# Nanobody Recognition of MTH_191

The target was the putative glutamine amidotransferase MTH_191 from Methanothermobacter thermautotrophicus.

Target sequence: CGIAGVVYKDGKLHSVGADMTRMLHALQHRGPDSAGFAIYGGLGLEENDYLLNIEVKDKPGLLDMVKETVELVSPIGSDEVIPSVENHIIYRCRITLESFSQLKPLIMDIDSIDDVIVLNGSHSFEMIKDVGSVLEIADRYDTWSKKGTHAIGHTRFSTESIVDRYHAHPFQSYIIPDITVVHNGQITNYWKIREPLERKGHIFETNNDTECIVHYVADKLASGYSLEEALEQSVKDMDGPFSYIVGTPQGVGIAKDQLGLRPGVMAENDEVFAVASEEVSLREVMDTSEVEQISPGEVRVYEI

Starting nanobody, numbered sequentially along its chain: EVQLVESGGGLVQPGGSLRLSCAASGSIFSIYAMAWYRQAPGKGRELVAGISSGGSTSYADSVKGRFTISRDNAKNTLYLQMNSLRPEDTAVYYCAARIWGQTGYSDYWGQGTLVTVSS

Computed backbone of the complex, before any changes:
Amino acid sequence: CGIAGVVYKDGKLHSVGADMTRMLHALQHRGPDSAGFAIYGGLGLEENDYLLNIEVKDKPGLLDMVKETVELVSPIGSDEVIPSVENHIIYRCRITLESFSQLKPLIMDIDSIDDVIVLNGSHSFEMIKDVGSVLEIADRYDTWSKKGTHAIGHTRFSTESIVDRYHAHPFQSYIIPDITVVHNGQITNYWKIREPLERKGHIFETNNDTECIVHYVADKLASGYSLEEALEQSVKDMDGPFSYIVGTPQGVGIAKDQLGLRPGVMAENDEVFAVASEEVSLREVMDTSEVEQISPGEVRVYEI
Amino acid sequence: EVQLVESGGGLVQPGGSLRLSCAASGSIFSIYAMAWYRQAPGKGRELVAGISSGGSTSYADSVKGRFTISRDNAKNTLYLQMNSLRPEDTAVYYCAARIWGQTGYSDYWGQGTLVTVSS
Repeated sequence: CGIAGVVYKDGKLHSVGADMTRMLHALQHRGPDSAGFAIYGGLGLEENDYLLNIEVKDKPGLLDMVKETVELVSPIGSDEVIPSVENHIIYRCRITLESFSQLKPLIMDIDSIDDVIVLNGSHSFEMIKDVGSVLEIADRYDTWSKKGTHAIGHTRFSTESIVDRYHAHPFQSYIIPDITVVHNGQITNYWKIREPLERKGHIFETNNDTECIVHYVADKLASGYSLEEALEQSVKDMDGPFSYIVGTPQGVGIAKDQLGLRPGVMAENDEVFAVASEEVSLREVMDTSEVEQISPGEVRVYEI
Repeated sequence: EVQLVESGGGLVQPGGSLRLSCAASGSIFSIYAMAWYRQAPGKGRELVAGISSGGSTSYADSVKGRFTISRDNAKNTLYLQMNSLRPEDTAVYYCAARIWGQTGYSDYWGQGTLVTVSS
């Protein structure tokens, strides 16, 4: 697996979709499996508007059922259908809610429809995750044209069964808006981390340890921690070899386990901060003589 | 836009108690989190306790069992009950609030209230 992140320091729109596509492609060594993007800052949605991102099996009447379910809560604004592989489409639509708290319940209602899975809902970032190579996904969703202020991404390799779009990275928490995580490694005590979060009302959709990370970080932010403090605490609480990147509407953060067993590098110049599993990925977005290895237990945060 | 005003600081003997208050005013659309931070002379600012909009709390290890954070949503007021105070608790205590906006979270800080624990 490979992870990457990029932040433009001036807070203006840049071609971060193109940047992330090149960074992830550099990490994708052999055989397609899946890739995922969270691209922040470019959606330009009005207050209380959200973009829903829905996987729908391509069969008669099913998309109409999805639209009817959405329309019980919100008129549908702009929408689009993106053909995908494995007899599925990706349906995207803009909706308006009275508050953020209505988002997860609506997602759960749509998820109750057979052969329909909501991939995410968001306000400030666009999630793109699908099966296939980075370049196939980039062409399918036109990641090359996507603009924003920062992005995080993930690539995975497998030669086995069909990869599930829903379980691909990034993972997202809905306790607070628009928090995403991509991860390389394993959280070996995830059950110990998950149980207290469930008691606080976090709803886990999977048994994936990356979902545990995003809920943990979101919980700390919701409790008043800064992003840096949340990540520092995670390194103390979580066991196992891991590196992860968190995306927020204001930036990115990276954390590495105390043993430092997973690779990670970062670099920074006057315009850009970047982090990736491998140096070849960083060099897609900057020409730098100073690449830093991420140290055991290190946390680094860049917020615009 | 949002203003935070701390009160309740002062001089107290070791083993004593104080209750800090933080009143939030101004345009408040959503407050996701509130927290108390403190900064001792010559040291960095540290999180003491936090509370989510839904009431979930967390505490720094150094204050667990001695400090209690709470909030009154009707008054937009945050409290910190500090019991069994130690000289190490001497610091300027700051109220912080995180409010979600169009470009992400906005953090707001009060000006601080001094707590001195000394005989």

All structures, and all judgments of whether an edit strengthened, weakened or preserved binding, were computed rather than measured.

## 1. S58D and Q102H

S58D and Q102H, when placed in the starting nanobody, shifted predicted binding favorably by a large margin. The starting design could not be placed reliably on the target, whereas this variant had a defined site. In CDR2, D58 formed a salt bridge with target K220 and both hydrogen-bonded to and rested against Y225, despite the nearby negative charge of D219.

In CDR3, the H102 ring lay against target Y50 and H123 and hydrogen-bonded to Y50 and the E47 backbone, while its own backbone bonded to S124. Histidine's flat, polar ring plausibly suited these partners, but neither edit could be credited alone. The variant became the incumbent.

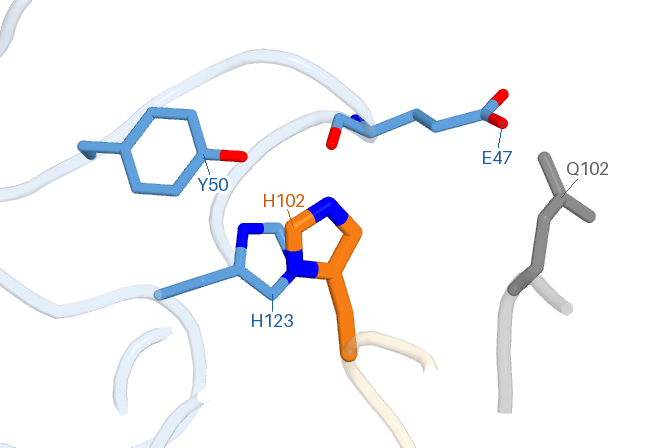
Q102H is shown near target E47, Y50 and H123, with the old binder laid onto the new pose, the old side chain gray, the new one orange and target residues blue. Only one of the repeated predictions is pictured each time, with dashes for its possible hydrogen bonds; the text goes by what most predictions agree on, which may be fewer bonds.

## 2. G101T, T103S and S106F

The predicted effect of G101T, T103S and S106F was a slight improvement. CDR3 positions 101 and 103 only grazed the target before and after, the former at P177 and P249, the latter at P249 and Q250. Position 106 made no lasting contact. Binder H102 settled against target P177 but lost its bond to E47, and binder Y105 stopped leaning on target Q250. These exchanges did not clearly explain the gain. All three edits were carried forward.

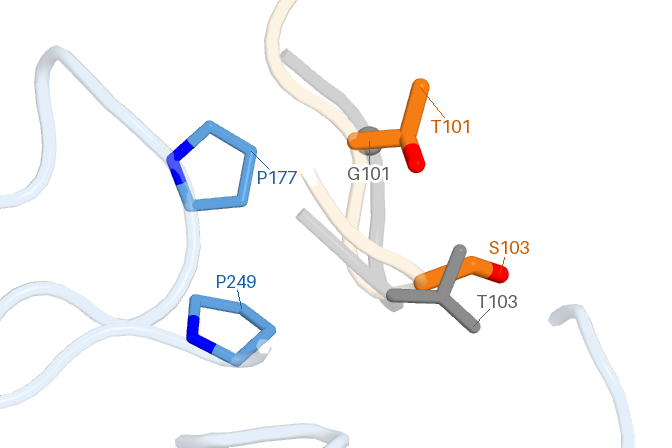
G101T and T103S are shown with target P177 and P249.

## 3. A33V, A35S and F106S

Against the incumbent, A33V, A35S and F106S were predicted to lose on binding. In CDR1, V33 pressed against target A222 and S223, which alanine had only skimmed. S35 remained marginal, and position 106 stayed free. Binder Y37 gained a hydrogen bond to target G224, and binder D58 a salt bridge with K200. However, binder I51 lost its backbone bond to S223, and R98 lost its hold on target G224 and S226. This rearrangement may have cost more than it returned, and the edits were discarded.

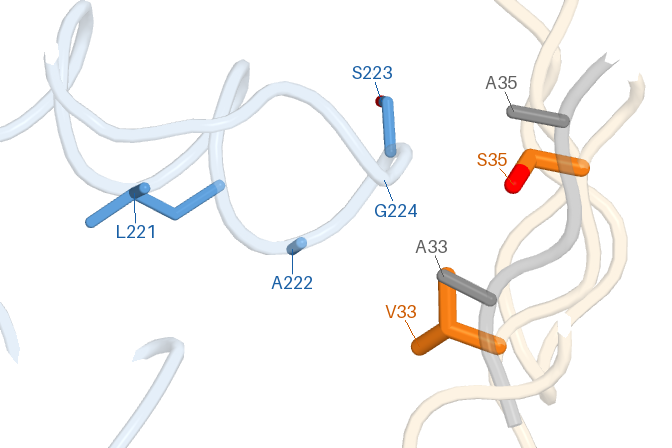
A33V and A35S are shown beside target L221, A222, S223 and G224.

## 4. S27F

S27F, when placed in the incumbent, caused a large unfavorable shift in predicted binding. S27, in CDR1, had no persistent target partner, yet with phenylalanine there the nanobody could no longer be positioned with confidence. The contacts did not explain the loss, and the incumbent stood.

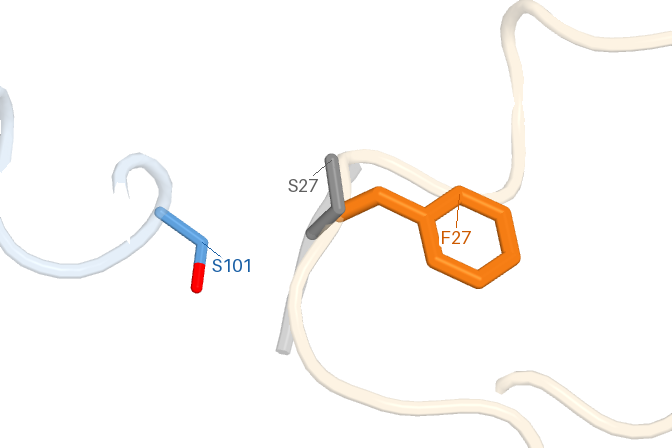
S27F is shown with target S101, the old binder laid onto the new pose.

## 5. I28T and I31S

I28T and I31S were a probable wash for computed binding. Neither CDR1 position engaged the target steadily, whether as isoleucine or as a smaller polar residue, so there was presumably little hydrophobic contact to forfeit. Binder Y105 regained its packing against target Q250 without evident benefit. The pair was not adopted.

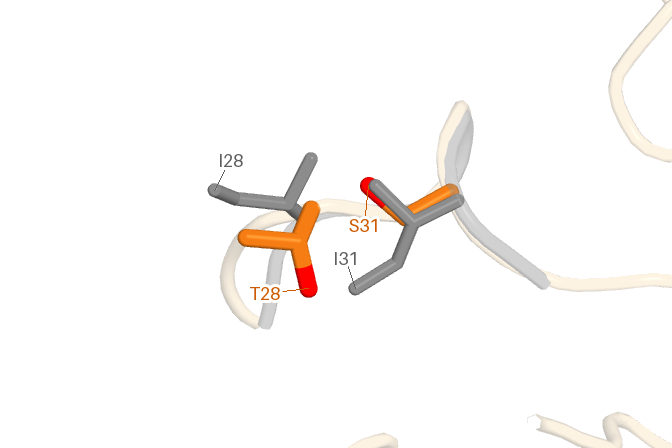
I28T and I31S are shown, with no target residue near enough to draw.

## 6. R98L and G104S

Against the incumbent, R98L and G104S lost heavily on predicted binding. In CDR3, R98 had hydrogen-bonded to the backbone of target G224, lain against S226 and formed a salt bridge with E229. Binder G104 had merely brushed P249 and Q250. After the edits, no dependable binding arrangement remained. Leucine lacks arginine's charge and side-chain hydrogen-bond donors, a plausible cause, although replacing glycine could also have constrained the loop. Both edits were rejected.

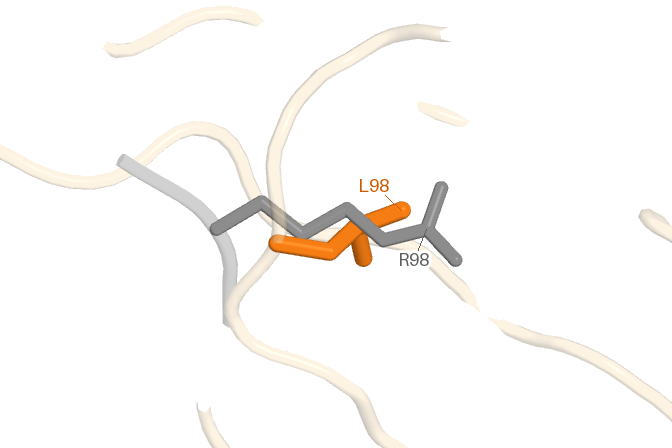
R98L is shown with the old binder laid onto the new pose and no target residue in drawing range.

## 7. A35S and D58N

A35S and D58N, when placed in the incumbent, left predicted binding about where it was. Position 35 still only grazed target G224. Neutral N58 gave up the salt bridge with target K220 and the hydrogen bond to Y225, but bonded to K200, D219, K220 and S223 and stayed against Y225.

Elsewhere, binder A33, T57 and D61 gained contacts, while R98 lost its salt bridge with target E229 and W100 its packing against I179. Gains and losses apparently balanced, and the incumbent was retained.

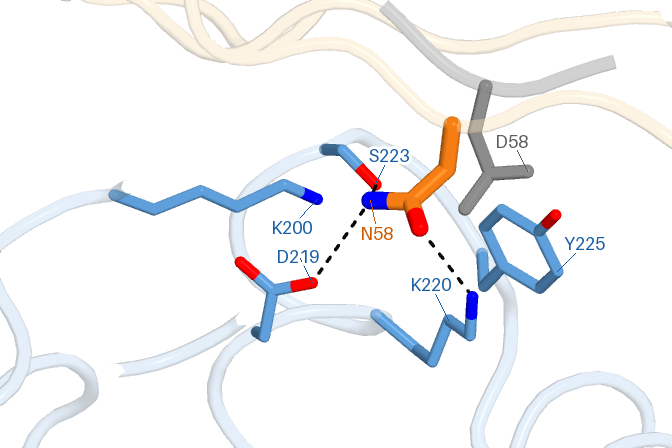
D58N is shown among target K200, D219, K220, S223 and Y225.

## 8. I31S, S56N and F106S

For I31S, S56N and F106S, the prediction was a slight improvement. In CDR2, the longer N56 side chain rested against target K200, which serine had scarcely reached. Positions 31 and 106 remained without steady partners. The closer fit to K200 was a plausible source of the gain, although S56N was not tested alone. This variant became the incumbent.

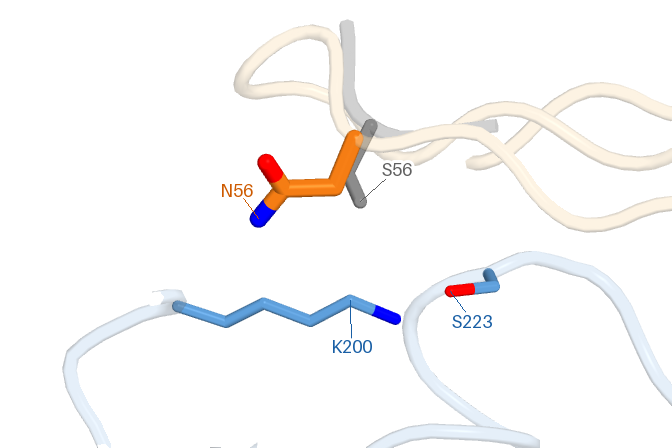
S56N is shown with target K200 and S223.

## 9. Y59M, R98Q, S103L and Y105T

Against the incumbent, Y59M, R98Q, S103L and Y105T were predicted to lose by a wide margin. Previously, binder R98 had engaged target G224, S226 and E229, and the backbone of binder Y105 had bonded to Q250, while binder Y59 and S103 made only glancing contact. The variant had no reliable placement. This second collapse after replacing R98 suggested that arginine's reach and hydrogen bonding mattered, though accompanying edits again clouded the inference. None was kept.

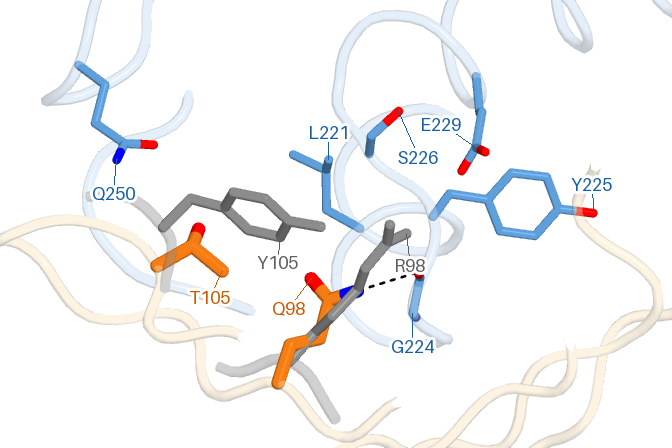
R98Q and Y105T are shown with target L221, G224, Y225, S226, E229 and Q250.

## 10. N56S and D58N

N56S and D58N, when placed in the incumbent, shifted predicted binding unfavorably. S56 still lay against target K200. N58 removed the like-charge pairing with target D219 and hydrogen-bonded to K220 and S223, but surrendered the K220 salt bridge and the hydrogen bond to Y225. Binder A33 and W100 gained contacts with target S223 and P177, respectively. The lost charge pair may have contributed, although variant 7 had tolerated its absence. The incumbent stayed.

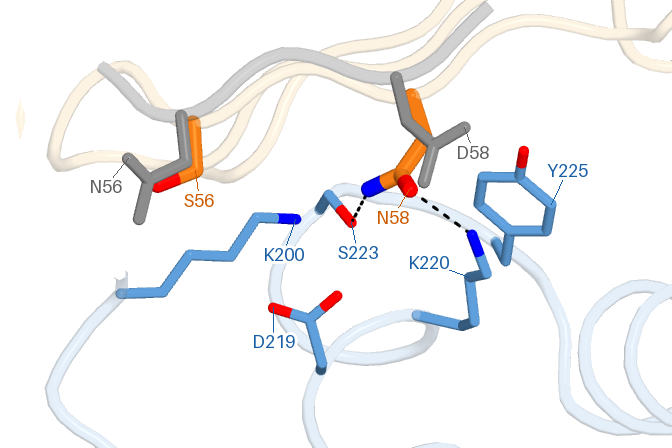
D58N and N56S are shown with target K200, D219, K220, S223 and Y225.

## 11. A35S, N56S and D58N

A35S, N56S and D58N amounted to a probable wash in modelled binding. S56 kept only light contact with target K200. N58 again lacked the salt bridge but hydrogen-bonded to target D219, K220 and S223, and the backbone of binder T57 bonded to K200.

Only A35S distinguished this variant from the preceding one, so serine appeared to offset the cost of the other edits. Any such help was probably indirect, because S35, like alanine, hardly reached target G224. The incumbent was unchanged.

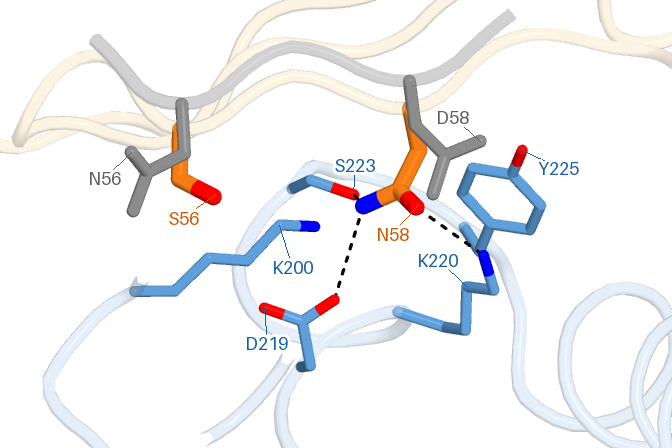
D58N and N56S are shown beside target K200, D219, K220, S223 and Y225.

## 12. S27F, I28T, A35S, A96V and D107Q

Against the incumbent, S27F, I28T, A35S, A96V and D107Q won narrowly on predicted binding. Position 35 still skimmed target G224, and the other edited sites in CDR1 and CDR3 had no stable contact before or after. Elsewhere, binder A33 settled against target S223, R98 lay against Y225, and H102 hydrogen-bonded to H123. The salt bridge from R98 to target E229 disappeared, as did the packing of W100 against I179.

The gain therefore seemed indirect and could not be assigned to one edit. F27, so damaging in variant 4, was tolerated in this setting. All five edits were carried forward.

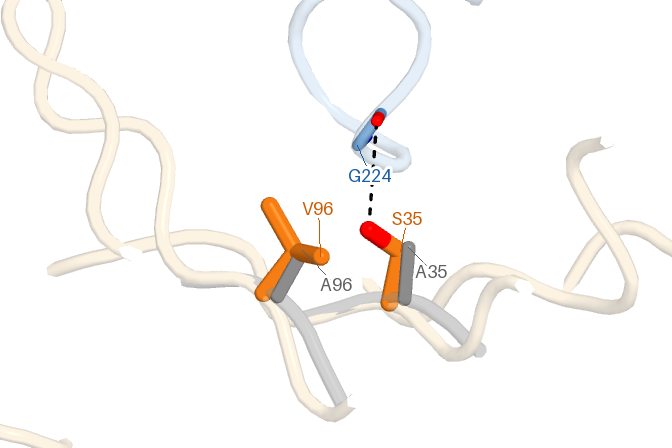
A35S and A96V are shown with target G224.

## 13. A33I

A33I, when placed in the incumbent, left predicted binding essentially unchanged. Isoleucine kept alanine's contact with target S223 and extended it to A222. Binder framework residues Y37 and L47 gained contacts with target G224, while R98 moved off Y225. The site evidently accepted a branched side chain without rewarding it, so bulk alone was an unlikely explanation for the loss in variant 3. Alanine was retained.

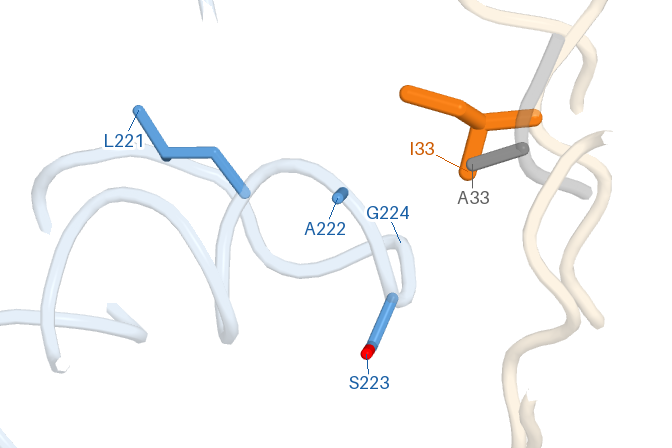
A33I is shown beside target L221, A222, S223 and G224.

## 14. S35A and S106T

For S35A and S106T, the computed verdict was a probable impairment. Position 35 still brushed target G224, and position 106 remained unengaged. Binder R98 recovered its salt bridge with target E229 and W100 its contact with I179, but A33 and R98 lost their packing against S223 and Y225. This partly reversed the changes of variant 12 and fitted an indirect role for S35, although S106T could not be excluded as the cause. The edits were dropped.

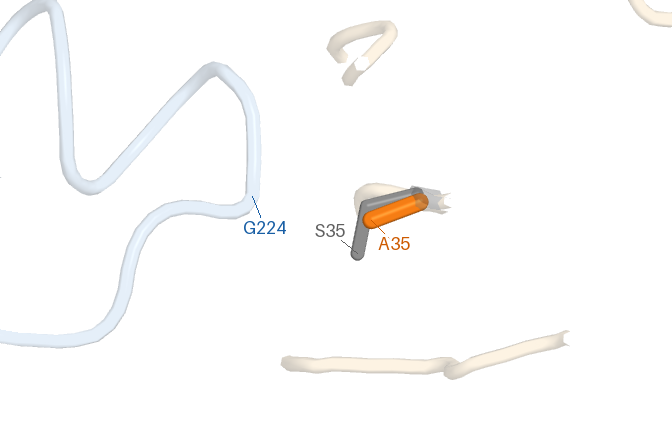
S35A is shown with target G224.

## 15. S53T and I99Y

Against the incumbent, S53T and I99Y likely tied on modelled binding. In CDR2, T53 just reached target A222, where serine had made no steady contact. In CDR3, neither residue at position 99 engaged the target. Binder A33 lost its packing against target S223. The larger side chains apparently found little to hold, and neither was adopted.

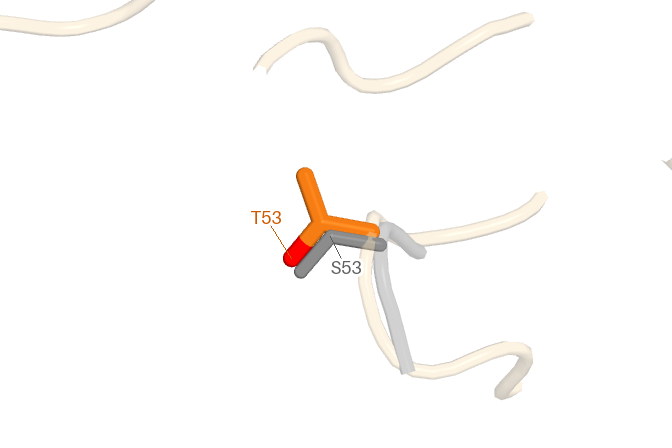
S53T is shown, with no target residue close enough to draw.

## The final design and the target's preferences

Variant 12 was the best design overall, with far better predicted binding than the start and a moderately confident modelled interface.

Final sequence: EVQLVESGGGLVQPGGSLRLSCAASGFTFSSYAMSWYRQAPGKGRELVAGISSGGNTDYADSVKGRFTISRDNAKNTLYLQMNSLRPEDTAVYYCVARIWTHSGYSQYWGQGTLVTVSS

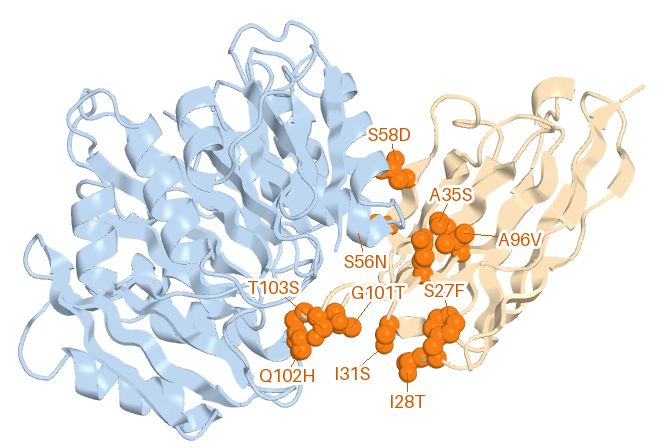
The whole final complex is shown with the target pale blue, the binder pale orange and side chains that differ from the start as orange spheres.

The predictions favored a binder that gripped the target from K220 to E229. Binder D58 supplied a negative charge for K220 and lay against Y225, with asparagine an even substitute only alongside S35. Binder R98 offered a long hydrogen-bond donor to the G224 backbone and rested on Y225 and S226, while its salt bridge with E229 appeared dispensable. From the framework, the hydroxyl-bearing ring of Y37 engaged target E229, and hydrophobic L47 met Y225. Small A33 sufficed against target S223, and polar N56 reached K200.

The favored CDR3 also carried a large aromatic, W100, against target I176, L221 and T248, and a polar ring, H102, among E47, Y50, H123 and S124. Binder Y105 held target Q250 through packing and a backbone hydrogen bond.

The predictions argued against combinations that replaced R98, against giving up S35 or neutralizing D58 in its absence, and against introducing F27 on its own. Extra bulk at binder positions 33, 53 and 99 brought no expected advantage.